Nanobody variants against an Acidobacteriota GTPase

The target is a GTPase from an Acidobacteriota bacterium, possibly a single domain of it: MFNQLLESITNKVEGTLGAIVMGMDGISIEKRLPAGDTNIEAMAAEYTSLLKASSTAAQEIGQGPLEELIVSTDSSLITIRMITPEYFLLLLLNKDGNLGRARFELKKAKHVLARELVI

The starting nanobody, numbered sequentially rather than by an antibody scheme, is: QVQLQESGGGLVQAGGSLRLSCAASGSVDSGSTMGWYRQAPGKEREFVAGITGDGSTGYADSVKGRFTISRDNAKNTVYLQMNSLKPEDTAVYYCAVSLLSAPVSYFRRGKVRLYWGQGTQVTVSS

Predicted starting complex, target first:
């Protein structure tokens, strides 16, 4: 169950505020908000432009496909892992969130989700 | 593991009604997007209707106003109520599911992997 996959991630990663699987077209595929009413869809969609720019930059200098993007602000951590070139998994963490565990869990989840998504 | 069991097909006269059911089990849950495709003899399989776990629906233009999709999340079952049936509705009807809660537009466009039932024959006589 992929809702259960996101639930598992949000339970295992302390400080998680939400998780979302989204296409690069900004359309949500799967989401989980353990608490609160954050509009994770709108927030994640804003990152599609940054992901495209980062992927382009990496390709232009021969660094290969983008694998992950991490954004740290004074209030939150956002960790994004590419599932395929067309889809990404985003985890929103509070400032005290466990980024190391988040990166580990997102890497594991990428392989499970990739089987369900068509290029 | 995904298992889909369709039922409710059969022979009906034009203008009649049928209700298709598809019971899902295994990895399918109340969040999974479900729906129906159909394939007439000599034609490609085409989208008929889809429904998300939260009840958002979509229909092919050829069935709008005549067909209604619904679901019972407690039974993990999707239904297709087919009214005002026409001979051109004759086809094998396939239940389909995504393990994701993707929008019906993604389900319809094949942007997510679909799992298929065995199909049930619907024949509409004139």
């Amino acid at each position: 169950m992929f809702n259960q996959l996101l639930e598992s991630i949000t339970n295992k990663v302390e400080g998680t505020l939400g998780a979302i699987v989204m296409g690069m077209d900004g359309i949500s595929i799967e989401k989980r908000l353990p608490a609160g009413d954050t509009n994770i869809e709108a927030m994640a969609a804003e990152y599609t432009s940054l992901l495209k720019a980062s992927s382009t930059a990496a390709q232009e200098i021969g660094q290969g496909p983008l694998e992950e993007l991490i954004v740290s602000t004074d209030s939150s951590l956002i960790t994004i892992r590419m599932i395929t070139p067309e889809y990404f998994l985003l985890l929103l963490l509070n400032k005290d969130g466990n980024l190391g565990r988040a990166r580990f869990e997102l890497k594991k989840a990428k392989h499970v989700l990739a089987r369900e998504l068509v290029i | 593991q995904v298992q889909l069991q369709e039922s409710g097909g059969g022979l009906v006269q034009a203008g009649g009604s049928l209700r298709l059911s598809c019971a899902a089990s295994g990895s399918v849950d109340s969040g999974s997007t479900m729906g129906w495709y159909r394939q007439a003899p000599g034609k490609e399989r085409e989208f008929v209707a889809g429904i998300t776990g939260d009840g958002s629906t979509g229909y092919a233009d050829s069935v709008k106003g005549r067909f209604t999709i619904s679901r019972d999340n407690a039974k993990n079952t999707v239904y297709l109520q087919m009214n005002s049936l026409k001979p051109e509705d004759t086809a094998v009807y396939y239940c389909a599911v995504s393990l994701l809660s993707a929008p019906v537009s993604y389900f319809r466009r094949g942007k997510v992997r679909l799992y298929w039932g065995q199909g049930t024959q619907v024949t509409v006589s004139s």

None of these binders has been made or tested; all structures and binding effects are predictions.

The first variant is G110L, in the binder's CDR3, where the glycine only grazes target V118. In the modelled complex, this change is about neutral for affinity. The leucine brushes target I119 instead, and binder A102 loses contact with target I29. The larger side chain apparently finds little to bury itself against, and the starting design stays.

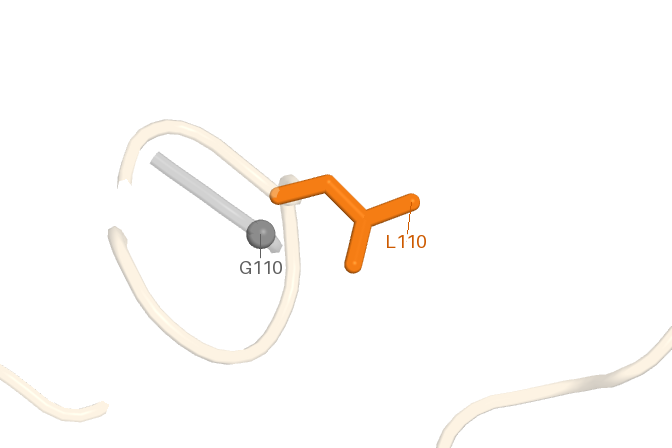
G110L, with no target residue close enough to draw; close-ups show the old side chain in gray, the new one in orange and target residues in blue. In every panel, a dashed line is a polar contact in that particular model; the description keeps to bonds found in a majority of the models.

Next come D29S in CDR1 and A102G and K111R in CDR3. Binder D29 lightly touches target M1 and N3, A102 rests on target I29, and the K111 backbone hydrogen-bonds to target Y87 and V118. What the combination produces is weaker predicted binding. The model cannot place this binder reliably, so there are no new contacts to read and no way to apportion the loss.

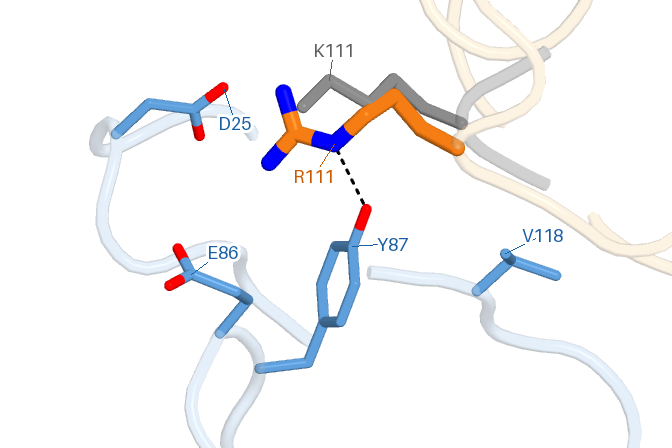
K111R beside target D25, E86, Y87 and V118.

Another variant combines S27M, G110D and Y115F. Binder S27, in CDR1, lies against target M1, G110 skims V118, and Y115, in CDR3, both leans on and hydrogen-bonds to target E116. Per the model, these changes probably lower affinity. The binding geometry is uncertain. Phenylalanine lacks the hydroxyl that can bond to a glutamate, which may matter, though either of the other changes could be responsible.

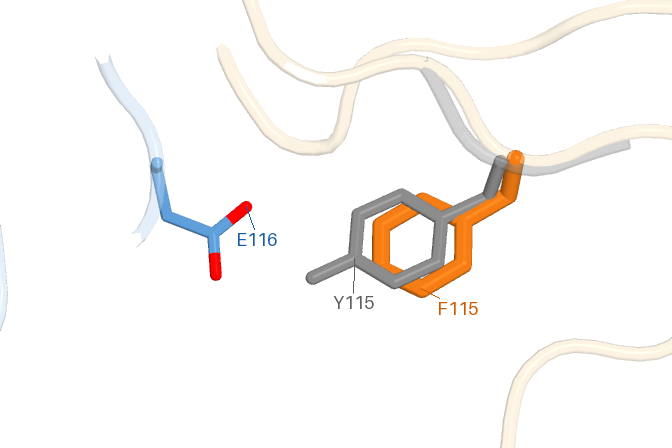
Y115F beside target E116.

R113H alters a CDR3 arginine that lies against target E116 and pairs with it backbone to backbone. The change is predicted to reduce affinity, and it yields no dependable complex. Histidine could in principle make the same backbone bond, so I suspect the arginine's length and positive charge matter beside this acidic residue.

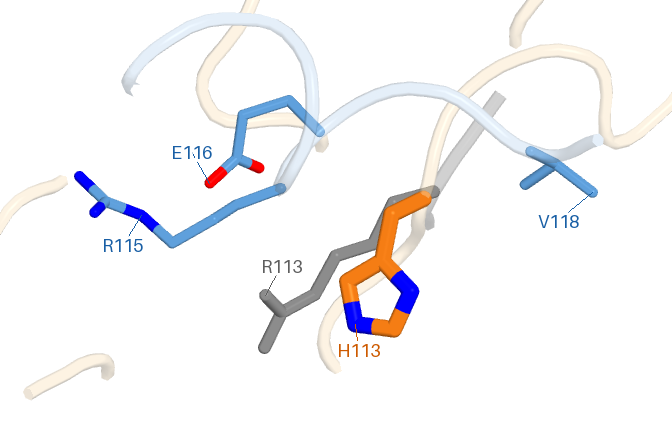
R113H with target R115, E116 and V118.

V112Y replaces the neighboring valine, which has only glancing contact with target E116, L117 and V118. The computed result is weaker binding, with no clear placement on the target. The flanking binder residues both make backbone hydrogen bonds across the interface, and an aromatic ring between them may be too bulky to let the chains stay close.

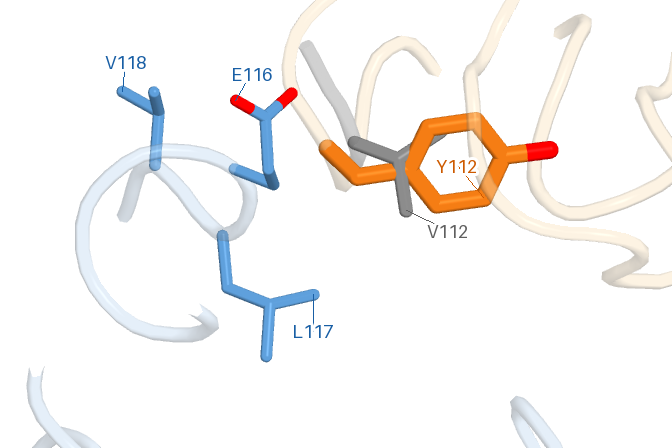
V112Y with target E116, L117 and V118.

Y106F, K111A and Y115F arrive together, all in CDR3. Y106 hydrogen-bonds to target D25 and sits against D25, I27, I29 and Y87; K111 binds target Y87 and V118 through its backbone; Y115 bonds to target E116. In the model, affinity probably falls, and the complex is poorly defined. Two hydroxyls and a positive charge disappear near acidic target residues, a plausible cost that cannot be pinned on any one change.

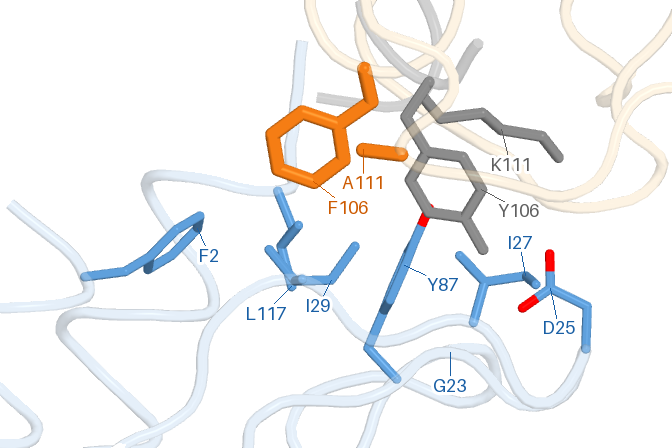
Y106F and K111A with target residues including D25, I27, I29 and Y87.

The next set is L100I, Y106G and V112I. L100, in CDR3, nestles among target F2, I29, E116 and L117, Y106 covers the patch around target I27 and Y87, and V112 skims target residues 116 to 118. Together they are predicted to reduce affinity, and no trustworthy arrangement emerges. Removing the whole tyrosine ring is the most drastic change and my first suspect, but it is not isolated.

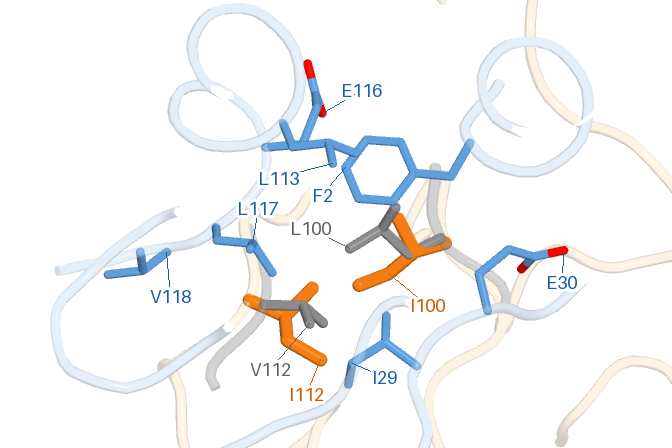
L100I and V112I with target residues including F2, I29, E116 and L117.

L100S, G110R and V112I again alter the leucine that meets target F2, I29, E116 and L117, along with the glycine and valine that graze the target's C-terminal end. What this trio produces is tighter predicted binding, and it becomes the best design so far. S100 keeps only the contact with target F2, R110 brushes I119, and I112 settles against L117. Binder L99 shifts from target F2 and E116 to M1, and S101 gains a backbone-to-backbone bond with target I29. A smaller residue at 100 may let the loop reseat, although the credit belongs to the set.

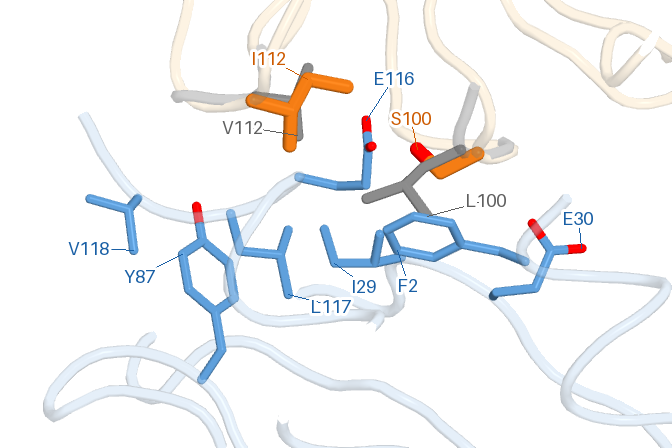
L100S and V112I with target residues including F2, I29, E116 and L117.

On that background, D29E lengthens the CDR1 aspartate that only just reaches target M1 and N3. Per the model, it probably boosts affinity. The glutamate lies along target M1, N3 and Q4 and hydrogen-bonds to their backbone. The extra methylene seems to bring the carboxylate within reach of the amides at the start of the target's first helix, a favorable place for negative charge. E29 joins the best design so far.

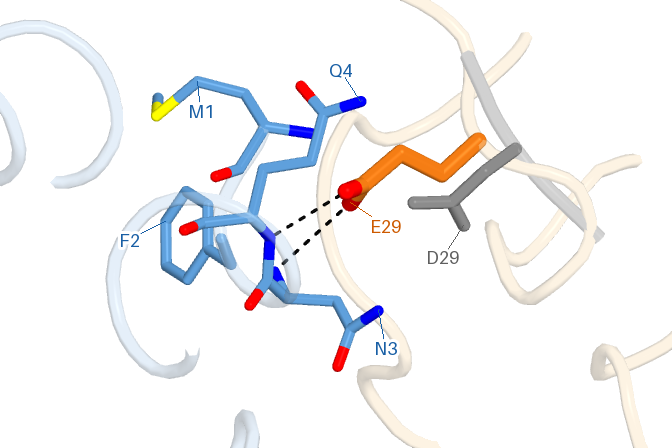
D29E with target M1, F2, N3 and Q4.

S101K changes a CDR3 serine that pairs with the backbone of target I29 and hydrogen-bonds to E30 through both its backbone and its side chain. The modelled effect is a large reduction in affinity, with no reliable docking. Lysine might seem a natural partner for a glutamate, but this close approach to a target strand probably needs a short hydrogen-bonding side chain.

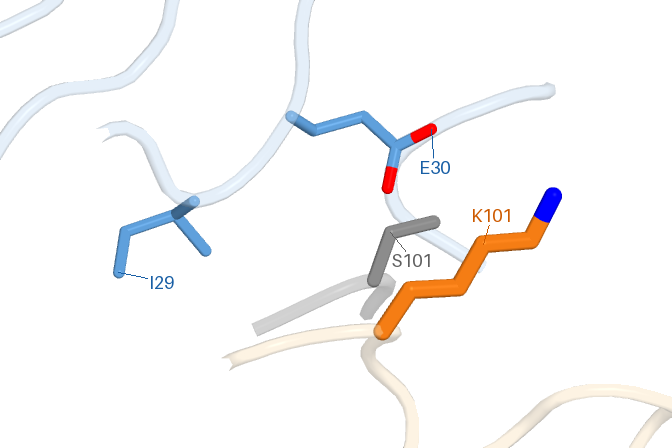
S101K with target I29 and E30.

I112F enlarges the isoleucine, which in the best design so far touches target F2 and L117. It produces much weaker predicted binding, and the binder's position becomes uncertain. Taken with the earlier tyrosine, this suggests a site with room for a branched aliphatic side chain but not for an aromatic ring.

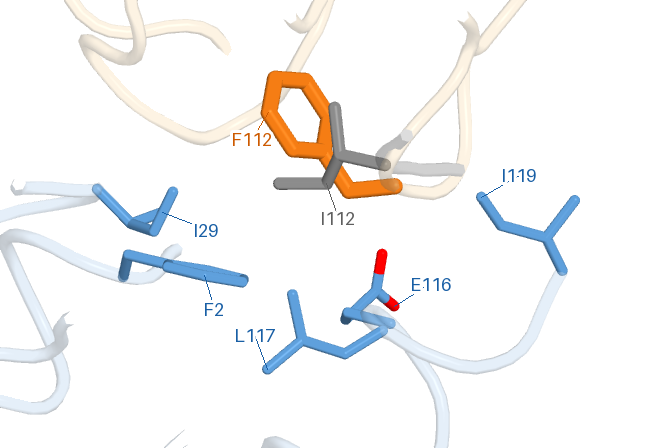
I112F with target residues including F2, E116 and L117.

L99F alters the CDR3 leucine that rests on target M1 and makes backbone bonds with M1 and F2. According to the model, it probably lowers affinity. The phenylalanine touches target M1, F2 and E116 and keeps the backbone bond to F2, but the bond to M1 goes, and binder I112 loses contact with F2 and L117. The ring appears to win its own contacts at the expense of the surrounding fit.

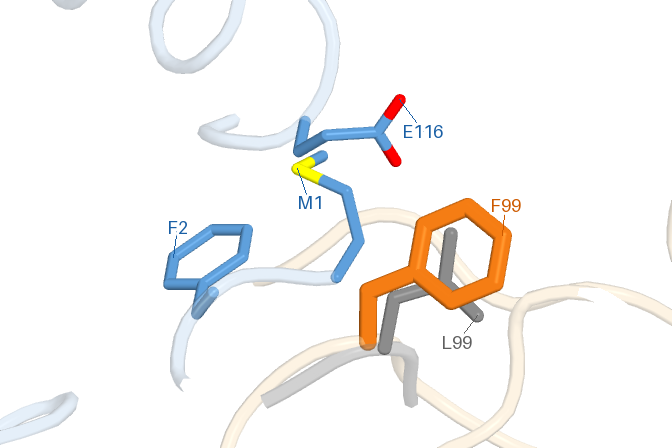
L99F with target M1, F2 and E116.

S100Y, P103I and Y106I are tried together. S100 touches target F2, P103 in CDR3 sits on target I27, and Y106 bonds to target D25 while covering I27, I29 and Y87. The combination is predicted to reduce affinity sharply, and gives no interpretable interface. Added bulk at 100, loss of the proline's rigidity and loss of the ring and hydroxyl at 106 could each contribute.

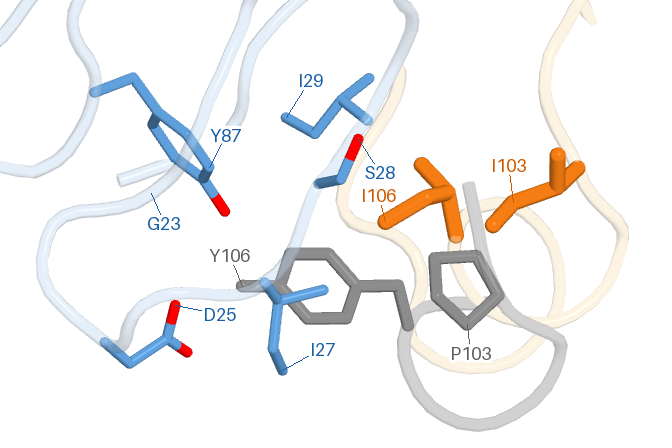
Y106I and P103I with target residues including D25, I27, I29 and Y87.

S100Y alone puts a tyrosine in place of the serine beside target F2. The result is far weaker computed binding, again without a credible complex. This change is therefore damaging enough by itself that the preceding variant tells us little about P103I or Y106I. The ring probably cannot fit where the loop runs against the target.

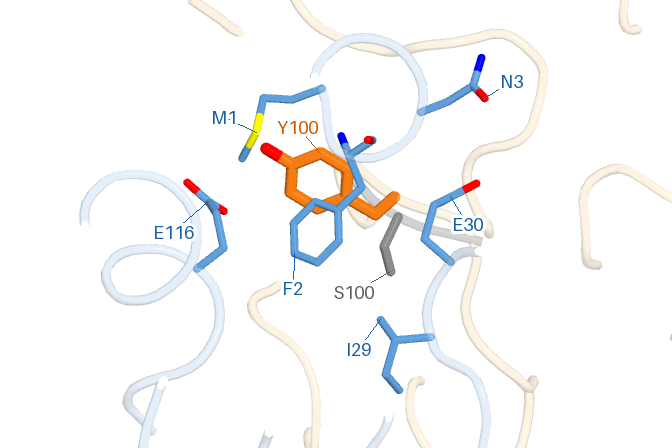
S100Y laid onto the earlier design's pose, with target residues including F2, I29, E30 and E116.

Y115P replaces the tyrosine that lies against and hydrogen-bonds to target E116. Per the model, affinity probably drops a long way, and the binder finds no settled position. Proline has no hydrogen-bond donor for the glutamate, and it may also distort the backbone at the base of CDR3.

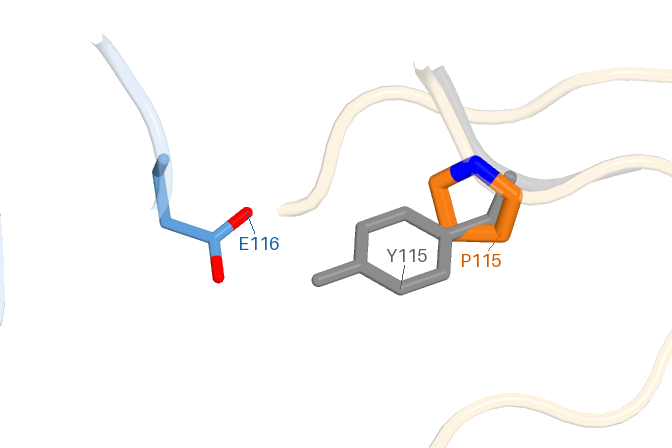
Y115P laid onto the earlier design's pose, beside target E116.

Then come S100G, K111R and R113Q. S100 contacts target F2, K111 now forms a salt bridge with target D25 as well as its backbone bond to Y87, and R113 pairs with and lies against target E116. The set is strongly affinity-reducing in the prediction, and the geometry is unresolved. Glycine may loosen the loop, arginine may fit the salt bridge less well, and glutamine removes a charge near E116; these effects cannot be separated.

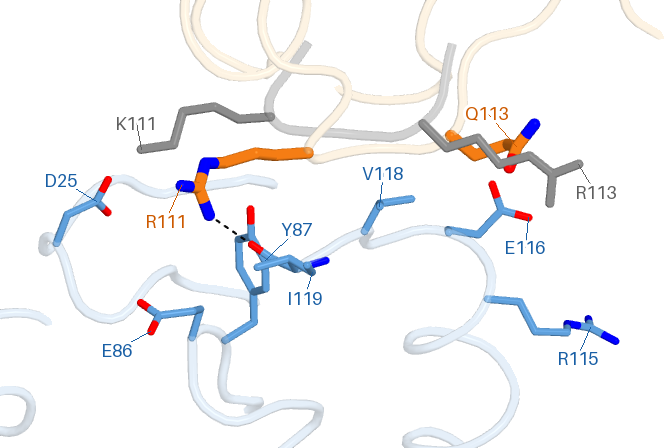
K111R and R113Q with target residues including D25, Y87, R115 and E116.

L99F, S100V and A102F alter one short stretch of CDR3. L99 makes backbone bonds to target M1 and F2, S100 touches F2, and A102 rests on target I29 and pairs with its backbone. They produce much weaker predicted binding, with no convincing placement. L99F was unfavorable alone, and further bulk along this closely fitted stretch may compound the problem.

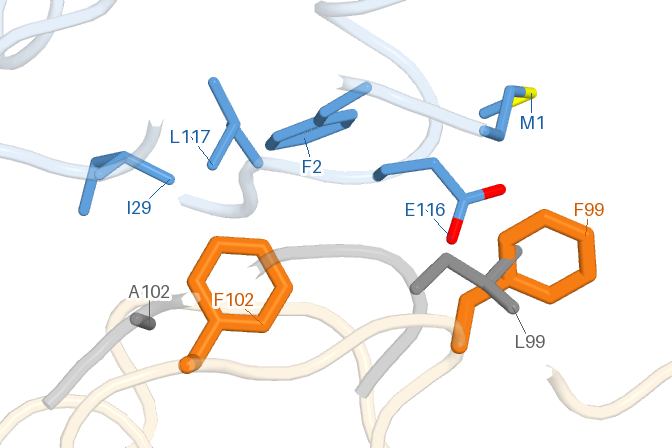
L99F and A102F with target M1, F2, I29, E116 and L117.

Y115H puts a histidine in place of the tyrosine that leans on and bonds to target E116. In the model, it probably boosts affinity, and the change is kept. H115 retains a hydrogen bond to E116 but no longer presses against it, while binder L99 regains contact with that glutamate. A smaller ring that still donates a hydrogen bond may leave room for the leucine. That would also be consistent with the poorer variants carrying phenylalanine or proline, neither of which offers such a donor.

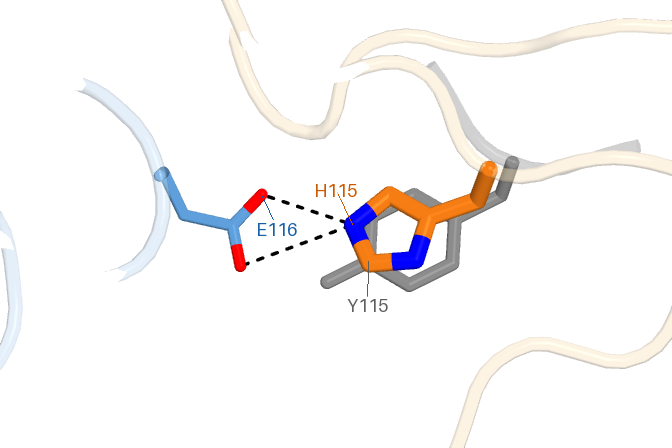
Y115H beside target E116.

The best design overall carries D29E, L100S, G110R, V112I and Y115H. Its predicted binding is far better than that of the starting nanobody, though the modelled interface is only moderately certain.

Its sequence is: QVQLQESGGGLVQAGGSLRLSCAASGSVESGSTMGWYRQAPGKEREFVAGITGDGSTGYADSVKGRFTISRDNAKNTVYLQMNSLKPEDTAVYYCAVSLSSAPVSYFRRRKIRLHWGQGTQVTVSS

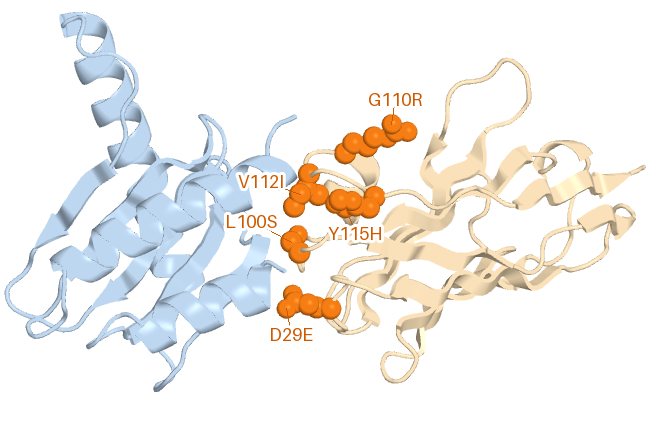
The whole final complex, with the target pale blue, the binder pale orange and side chains that differ from the start as orange spheres.

For this target, the predictions favor a CDR3 that lies close enough to make backbone hydrogen bonds with target F2, I29, Y87, R115 and E116, helped by a CDR1 glutamate at binder position 29 that reaches the target's N-terminal backbone. Target D25, E30 and E116 are met by hydrogen-bond donors or positive charges: binder Y106 and K111 at D25, a short serine at 101 for E30, and arginine at 113 and histidine at 115 by E116.

The target's hydrophobic surface, around M1, F2, I27, I29 and L117, is mostly served by modest side chains: leucine at binder position 99, serine at 100, alanine at 102, proline at 103 and isoleucine at 112, with Y106 supplying a ring. The preferences at 102, 103, 106 and 111 rest only on contacts and combined changes, as does the benefit of S100 and I112, and position 110 appears peripheral. The clearest things to avoid, on these predictions, are aromatic rings at 99, 100 and 112, lysine at 101, histidine at 113 and proline at 115.